Q: The target is a CoxG family protein from Neomegalonema.

Target sequence: MRIADSRRIDASPHRVWEALNDPEILKACLPGCESFERLGPTRFQAVVVQRIGPLSASFTGELTLENLDPPRSYTLVGRGVGGAAGHAEGAADIAILPEGEGARLDYVLRAEVTGRLAKIGLGLVEGFARRMAAQFFERFARILEGRPVEEPPTKGESLWKRLIG

Starting minibinder: DADEDALVGFLVILALFNVGSVPDDEEESERVARALLREVRRQYPPRIARRVRREFDRIDRELQ

In silico complex, binder last:
């Protein structure tokens, strides 16, 4: 599975680079993230809890930074564990380009799933992944631009936004 | 539409994680699955809930 997109951010490339390496900022970009801890110079662990009424699911993932070329590019490698449901592995190739006084953030997300997760319809998994990536970078841009990460729901907002925020 | 697909995908993933976390007890796994699908039916429009149940049931049949 491969998803590619671009996003303008009204912050310098250096600010974007620093923020992409800040666990406090990354934690704020992940809805439901309860912890985002640095385990080493290029390694992190995140725990995300998602809730549906009284039901909840906890996802643990390990993230590693590779191919660092500050402040221009790097690869974020992730691995999630779902027990008997299967495993997910993914990588994001990220490039930060000057654009006027701001930056353009280009990303290419690659992911593979195994086990029961691999049996889910491809369009559903891609839809989920694309929406999660879009929400992550929307929150990221809002933080860097000094805008609120979440706004009160407005009439007509999608069911996805109500679930994830 | 794309937002509906993302939501259905998310809910199916959550269901699989919760059922998969029940070790070696087929009856408890089925009880957990029914409870999860019932909760989805309570919280989401019927069309969403039906898509989630159909996808989950399809995957469950393929594992038998």
């Amino acid at each position: 599975m491969r998803i590619a997109d671009s996003r303008r951010i009204d912050a310098s490339p250096h600010r974007v680079w620093e923020a992409l390496n800040d666990p406090e900022i990354l934690k704020a970009c992940l809805p439901g993230c309860e912890s985002f801890e640095r385990l080493g110079p290029t390694r992190f662990q995140a725990v995300v809890v998602q809730r549906i009424g009284p039901l909840s699911a906890s996802f643990t993932g390990e993230l590693t930074l590779e191919n660092l070329d500050p402040p221009r590019s790097y690869t974020l490698v992730g691995r999630g564990v779902g027990g008997a449901a299967g495993h997910a592995e993914g990588a994001a190739d990220i490039a930060i380009l000057p654009e006027g006084e701001g930056a353009r953030l280009d990303y290419v997300l690659r992911a593979e799933v195994t086990g029961r997760l691999a049996k889910i319809g491809l369009g559903l998994v891609e839809g989920f992944a694309r929406r999660m990536a879009a929400q992550f970078f929307e929150r990221f841009a809002r933080i860097l631009e000094g805008r609120p990460v979440e706004e009160p729901p407005t009439k007509g907002e999608s069911l996805w936004k109500r679930l994830i925020g | 539409d794309a937002d509906e697909d993302a939501l259905v995908g998310f809910l199916v993933i959550l269901a699989l994680f919760n059922v998969g976390s029940v070790p070696d007890d087929e009856e408890e796994s089925e009880r957990v699955a029914r409870a999860l699908l019932r909760e989805v039916r309570r919280q989401y429009p019927p069309r969403i809930a039906r898509r989630v149940r159909r996808e989950f049931d399809r995957i469950d049949r393929e594992l038998q």

All structures and outcomes here are computed rather than measured, with each effect on binding judged from a model of the complex.

What does the first trial, F56Y in the binder, do?

A: It is predicted to destabilize the complex, so the starting design remains the current lead. Neither ring at this helix 3 position makes steady contact with the target. Neighbouring binder E55 loses its hydrogen bond to the backbone of target G121, which suggests an indirect effect.

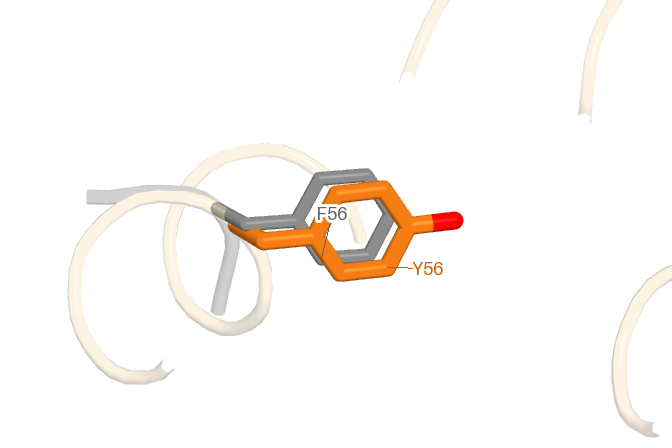
Binder mutation F56Y, with the old side chain gray and the new one orange; target residues, blue in other close-ups, are too distant to be drawn. Throughout, dashed lines are the polar contacts of just the one model drawn; the text goes by what most predictions agree on, which may be fewer bonds.

Q: What about D3E+D5I in helix 1?

A: The pair comes out behind in the prediction and is dropped. Binder D3 originally grazes target R131, and D5 rests against target L124. The mutant cannot be placed reliably on the target, so contacts cannot show which mutation is responsible.

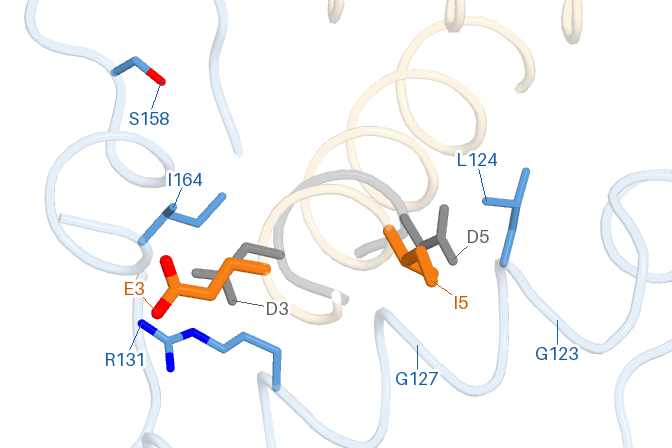
D3E+D5I, shown with target residues including L124, G127 and R131.

Q: How does F17Y+E39W fare?

A: Predicted binding is weaker, and neither is kept. In binder helix 1, Y17 hydrogen-bonds to the backbone of target S58 but gives up the phenylalanine's contacts with target F59 and L117. In helix 2, W39 retains target I52 and P54 and adds G53. Binder E55 also loses its backbone hydrogen bond. The losses may outweigh the gains, but the mutations cannot be judged separately.

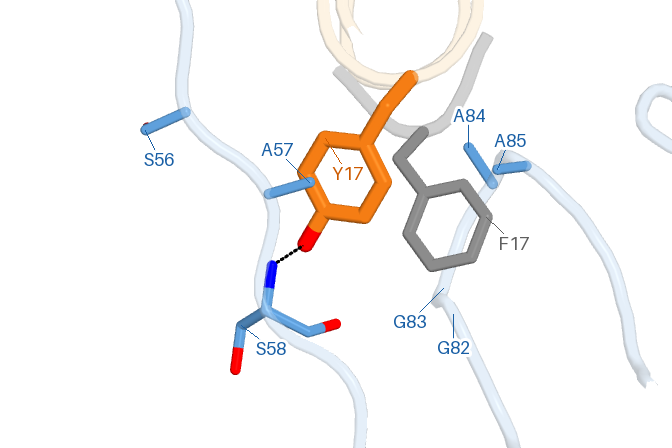
F17Y beside target S56 to S58 and G82 to A85.

Q: And Q43E+Y44L, in helix 2 and the loop after it?

A: This is predicted to destabilize the complex, so the current lead stands. Both original residues lightly brush target I52, and binder Q43 also skims target G53. With no dependable arrangement for the mutant complex, the cause stays unclear.

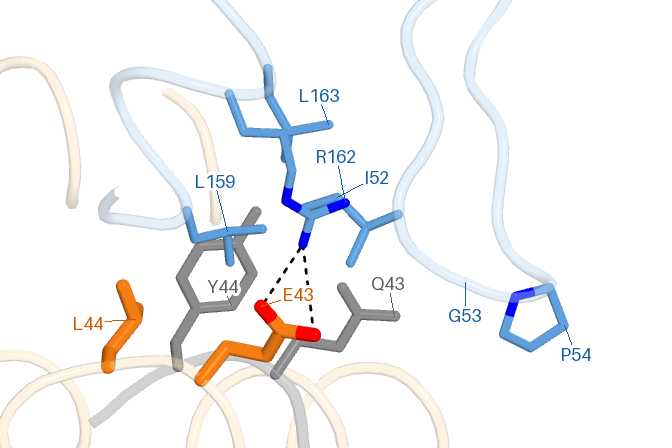
Q43E+Y44L, with target I52, G53, P54, L159, R162 and L163.

Q: What happens with L14V?

A: Predicted binding is essentially unchanged, and the mutation is not adopted. The shorter helix 1 side chain keeps target I52 and A57 but no longer reaches F59. Binder I13 picks up that contact, and binder N18 gains a hydrogen bond to the backbone of target S56, plausibly balancing the loss.

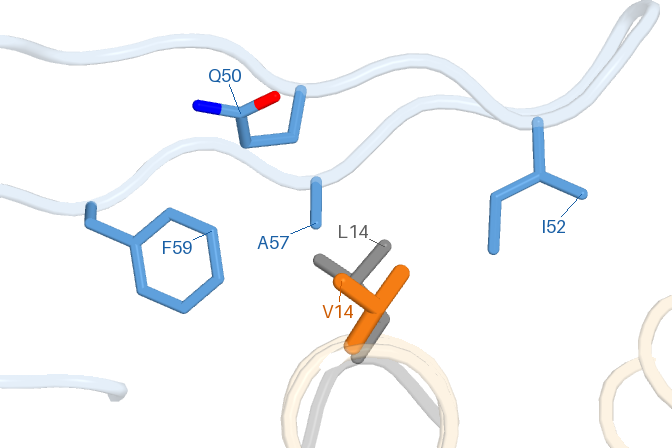
L14V among target Q50, I52, A57 and F59.

Q: What does the same swap do in helix 2, as L36V?

A: It comes out ahead in the prediction and becomes the current lead. Both side chains lie against target L55, while binder I13 gains target F59 and binder N18 bonds to the backbone of target S56. A smaller residue may let the binder settle differently, but those gains also appear with L14V, so they do not fully explain the result.

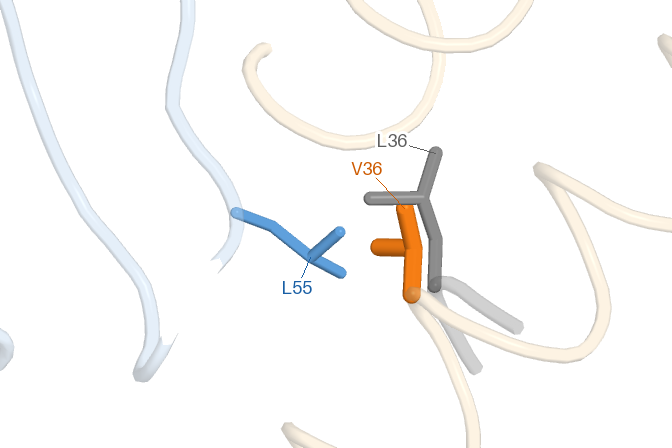
L36V next to target L55.

Q: On that background, how does Q43Y+I59L do?

A: Predicted binding is far weaker, and the pair is discarded. In the current lead, binder Q43 only skims the target, while I59 in helix 3 sits against target K119 and I120. Added bulk or altered branching could disturb the fit, but the mutant's placement is too uncertain to say.

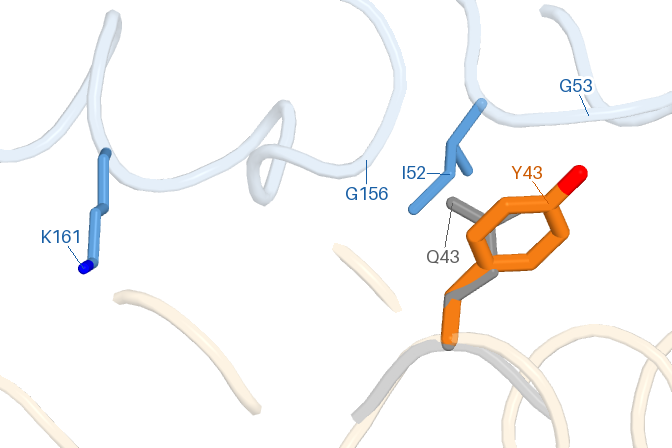
Q43Y, with target I52, G53, G156 and K161.

Q: What comes of L16F+N18H in helix 1?

A: It falls far behind in the prediction and is not kept. Binder L16 nestles against target R116, L117 and I120, whereas F16 only grazes A85 and R116. H18 extends the asparagine's backbone bonding from target S56 to Q50, L55 and A57 as well, yet binder I13 loses target F59 and L117. The extra hydrogen bonds apparently cannot make up for lost nonpolar packing.

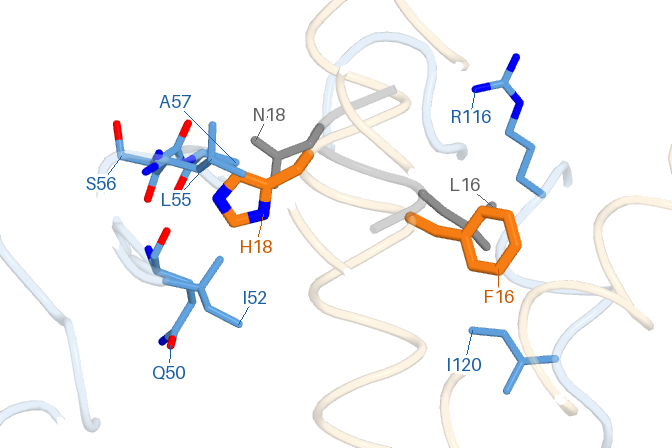
L16F+N18H, with target residues including Q50, L55, S56, A57, R116 and I120.

Q: And F10E+E39R?

A: Together they are predicted to destabilize the complex severely, leaving the current lead in place. Binder F10 in helix 1 contacts target Q50, F128 and W160, and binder E39 lies against target P54 and L55. An acid may be costly among those aromatic rings, but the mutant has no trustworthy placement, and the charge reversal at 39 could also matter.

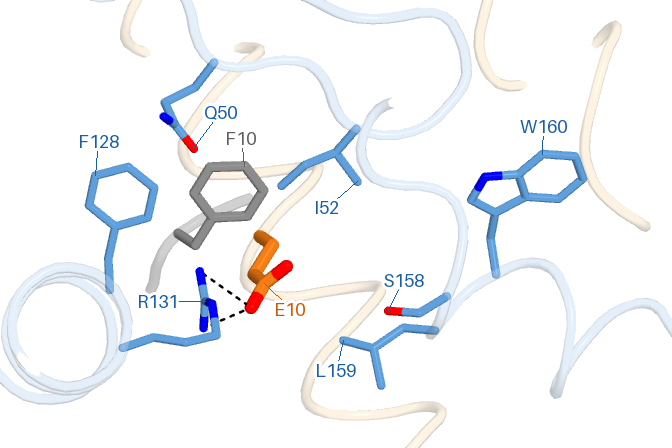
F10E, with target residues including Q50, F128, R131 and W160.

Q: How about F10K+L11E?

A: Predicted binding is much weaker, so both are dropped. Of the phenylalanine's target partners, K10 retains only F128. Binder E11, like the leucine before it, just brushes target I52, and binder E55 loses its backbone hydrogen bond. Lost packing and a charge beside a nonpolar residue are both plausible causes.

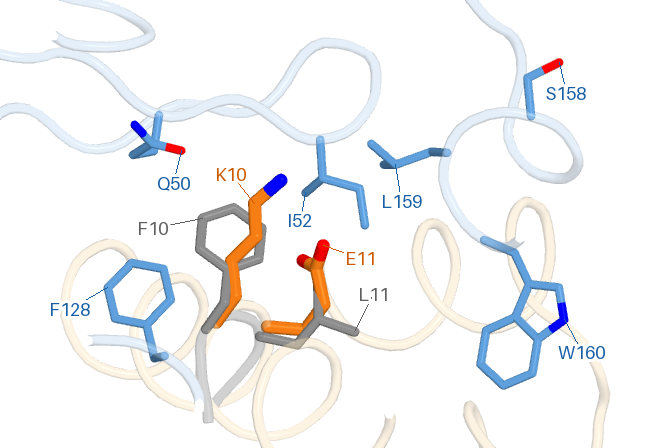
F10K+L11E, with target residues including Q50, I52, F128 and W160.

Q: What does F10R+L14V give?

A: This pair is predicted to stabilize the complex and joins L36V in the current lead. Binder R10 keeps target Q50 and F128, loses W160, and hydrogen-bonds to the backbones of target R51 and L163. Binder V14 adds target S56 to Q50, I52 and A57, although binder F17 loses target F59 and L117.

Since L14V alone makes little difference in the starting design, arginine is the likelier contributor. Its long stem can pack while its tip donates hydrogen bonds to backbone carbonyls.

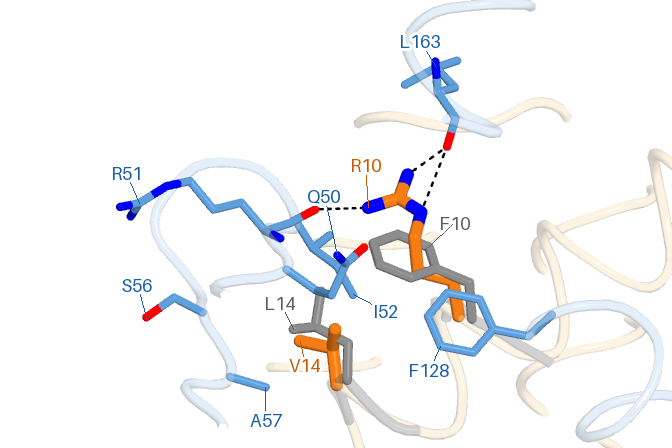
F10R+L14V, with target Q50, R51, I52, S56, A57, F128 and L163.

Q: What about R10Y+V36L?

A: It comes out far behind in the prediction, so R10 and V36 stay. Binder Y10 reaches target W160 and hydrogen-bonds to Q50, but lacks arginine's bonds to the target backbone. Binder L36 still meets target L55. The missing bonds may matter, though this trial also undoes the favorable L36V.

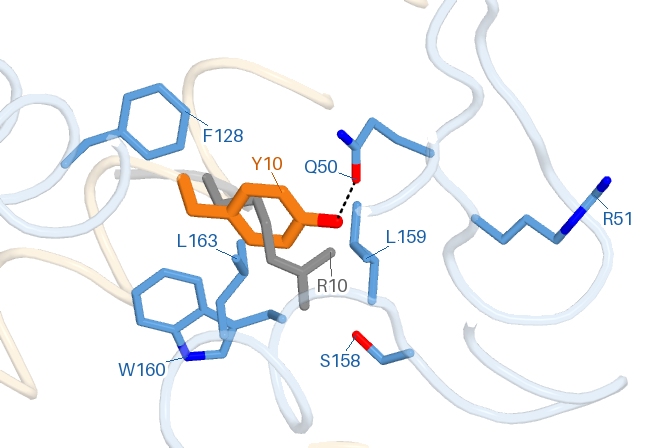
R10Y, with target residues including Q50, R51, F128, W160 and L163.

Q: How does V40K in helix 2 fare?

A: Predicted binding becomes far weaker, and valine is retained. Either residue contacts target I52, but lysine brings a charge to that hydrophobic side chain, probably at the cost of shedding water. Helix 1 contacts change too: binder D3 loses target I164, and binder L7 loses target L163.

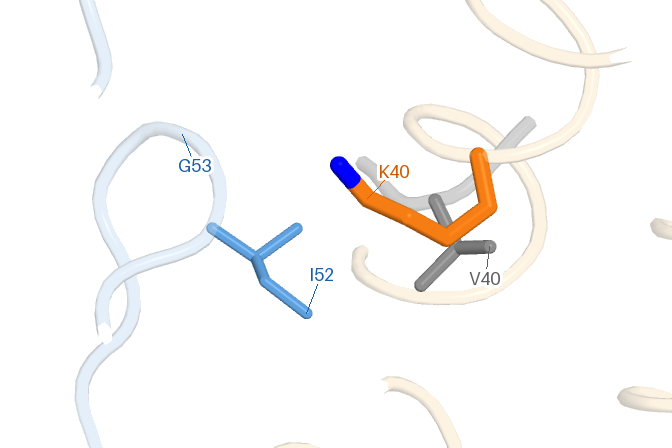
V40K beside target I52 and G53.

Q: And L7E in helix 1?

A: It is predicted to stabilize the complex and is carried into the current lead. Binder L7 lies against target W160, L163 and I164, while E7 instead forms a salt bridge with target R131. Binder R10 now sits close to that same positive residue, so the glutamate may also ease repulsion between the arginines.

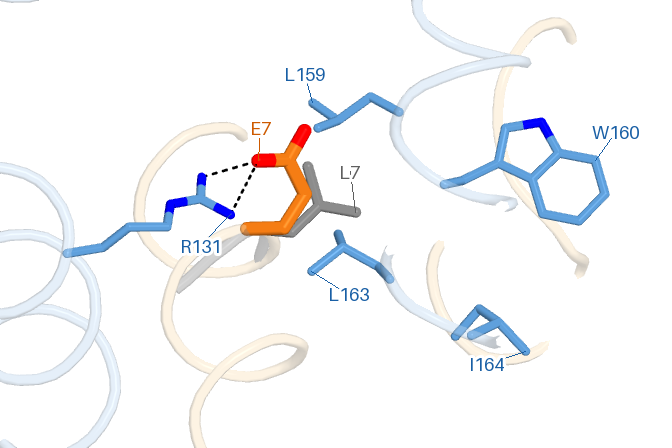
L7E, with target R131, L159, W160, L163 and I164.

Q: What happens with F17A?

A: The prediction comes out about level, and F17 stays. In the current lead, this ring contacts target A57, S58, F59, G82, A85 and L117, whereas alanine merely grazes A57 and A85. Binder R10 gains a hydrogen bond to target Q50, but the contacts do not really explain why losing the ring costs so little.

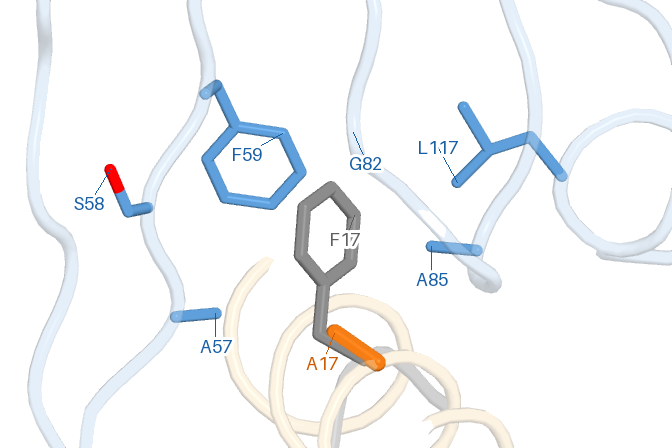
F17A among target A57, S58, F59, G82, A85 and L117.

Q: What does E7N do?

A: It weakens predicted binding, so E7 is kept. Binder N7 still reaches target R131, but through a neutral hydrogen bond in place of the salt bridge. With both leucine and asparagine behind glutamate, the negative charge appears to be what counts.

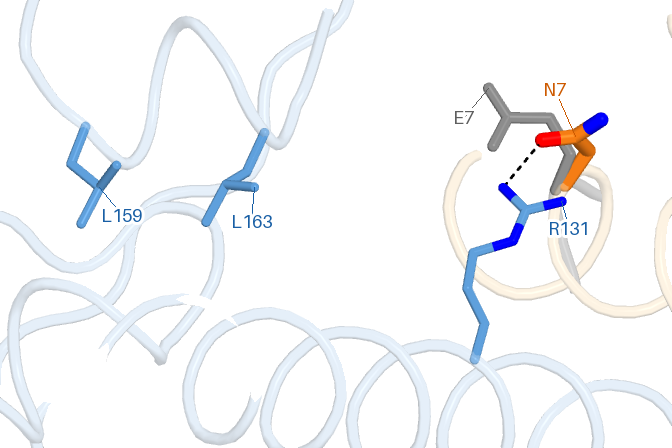
E7N, with target R131, L159 and L163.

Q: How about D3P+F17H?

A: Predicted stability is about the same, and the current lead is unchanged. Binder position 3 stays peripheral, with proline brushing target L163 as well as R131. Binder H17 keeps target A57, F59 and G82, loses A85 and L117, and hydrogen-bonds to the S58 backbone. That may be an even trade, though the alanine result suggests this position is simply tolerant.

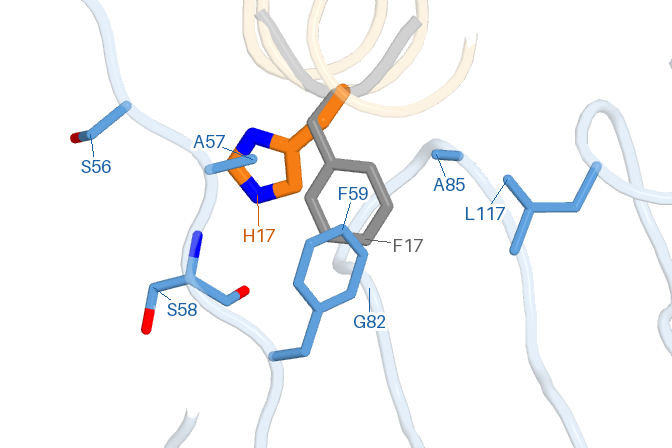
F17H, with target residues including A57, S58, F59 and G82.

Q: And E55V in helix 3?

A: This one comes out behind in the prediction and is dropped. Valine preserves the contact with target L124, but its side chain cannot replace glutamate's hydrogen bond to the backbone of target G121. Binder R58 gains a bond to the backbone of target I120, apparently without compensating.

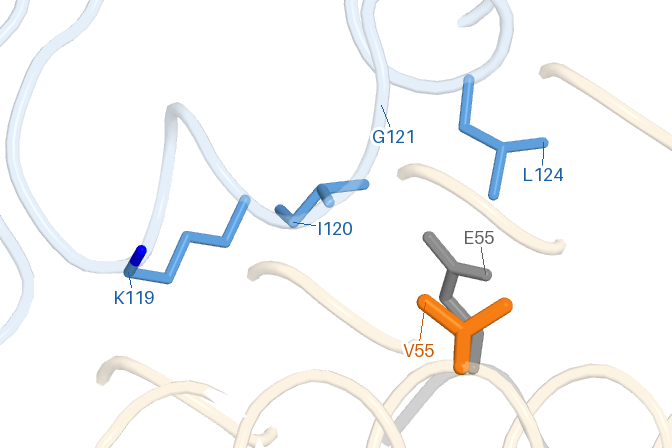
E55V, with target K119, I120, G121 and L124.

Q: What comes of Q43L?

A: It makes no clear difference to predicted binding and is not adopted. Leucine settles against target I52, which glutamine only skims, while binder E39 loses its own contact with I52. One helix 2 contact seems to replace another.

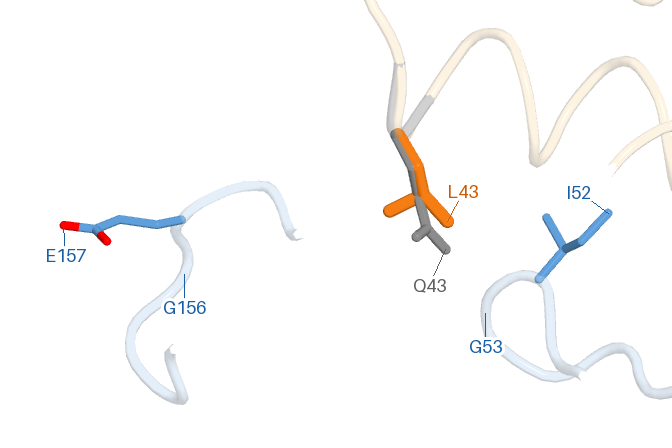
Q43L, with target I52, G53, G156 and E157.

Q: Which design is best overall?

A: The one carrying L7E+F10R+L14V+L36V. Its predicted binding is far stronger than that of the starting design, and its interface is modelled with confidence.

Final sequence: DADEDAEVGRLVIVALFNVGSVPDDEEESERVARAVLREVRRQYPPRIARRVRREFDRIDRELQ

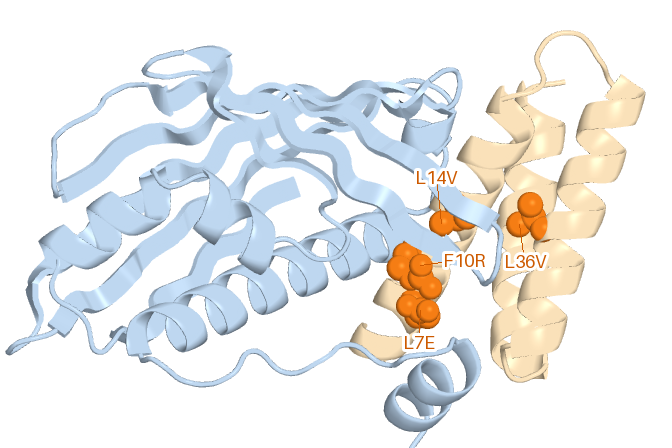
The whole final complex, with the target pale blue, the binder pale orange and the side chains of L7E+F10R+L14V+L36V as orange spheres.

Q: What does this target want from a binder?

A: The predictions favor a largely nonpolar face on helix 1. Binder V8, V12, I13 and L16 cover the target patch of L117, I120, L124 and F128, while binder L11 and V14 meet the strand residue I52. On helix 2, they favor small hydrophobic residues, with V36 against target L55 and V40 against target I52. On helix 3, binder I59 and L63 lie along target K119.

Around that packing, they favor polar side chains with specific partners: an acid at binder position 7 for target R131, probably arginine at 10 to lie against target F128 and bond to the R51 backbone, and glutamate at 55 for the backbone of target G121. Binder N18 and R58 also bond to the target backbone. Binder position 17 is more forgiving than its broad contacts suggest, and 43 accepts glutamine or leucine.

The predictions argue against lysine at binder position 40, tyrosine at 56, and removing the acid at 7 or 55. Phenylalanine at 16 and acids at 10 or 11 also look risky, though that evidence comes only from paired mutations.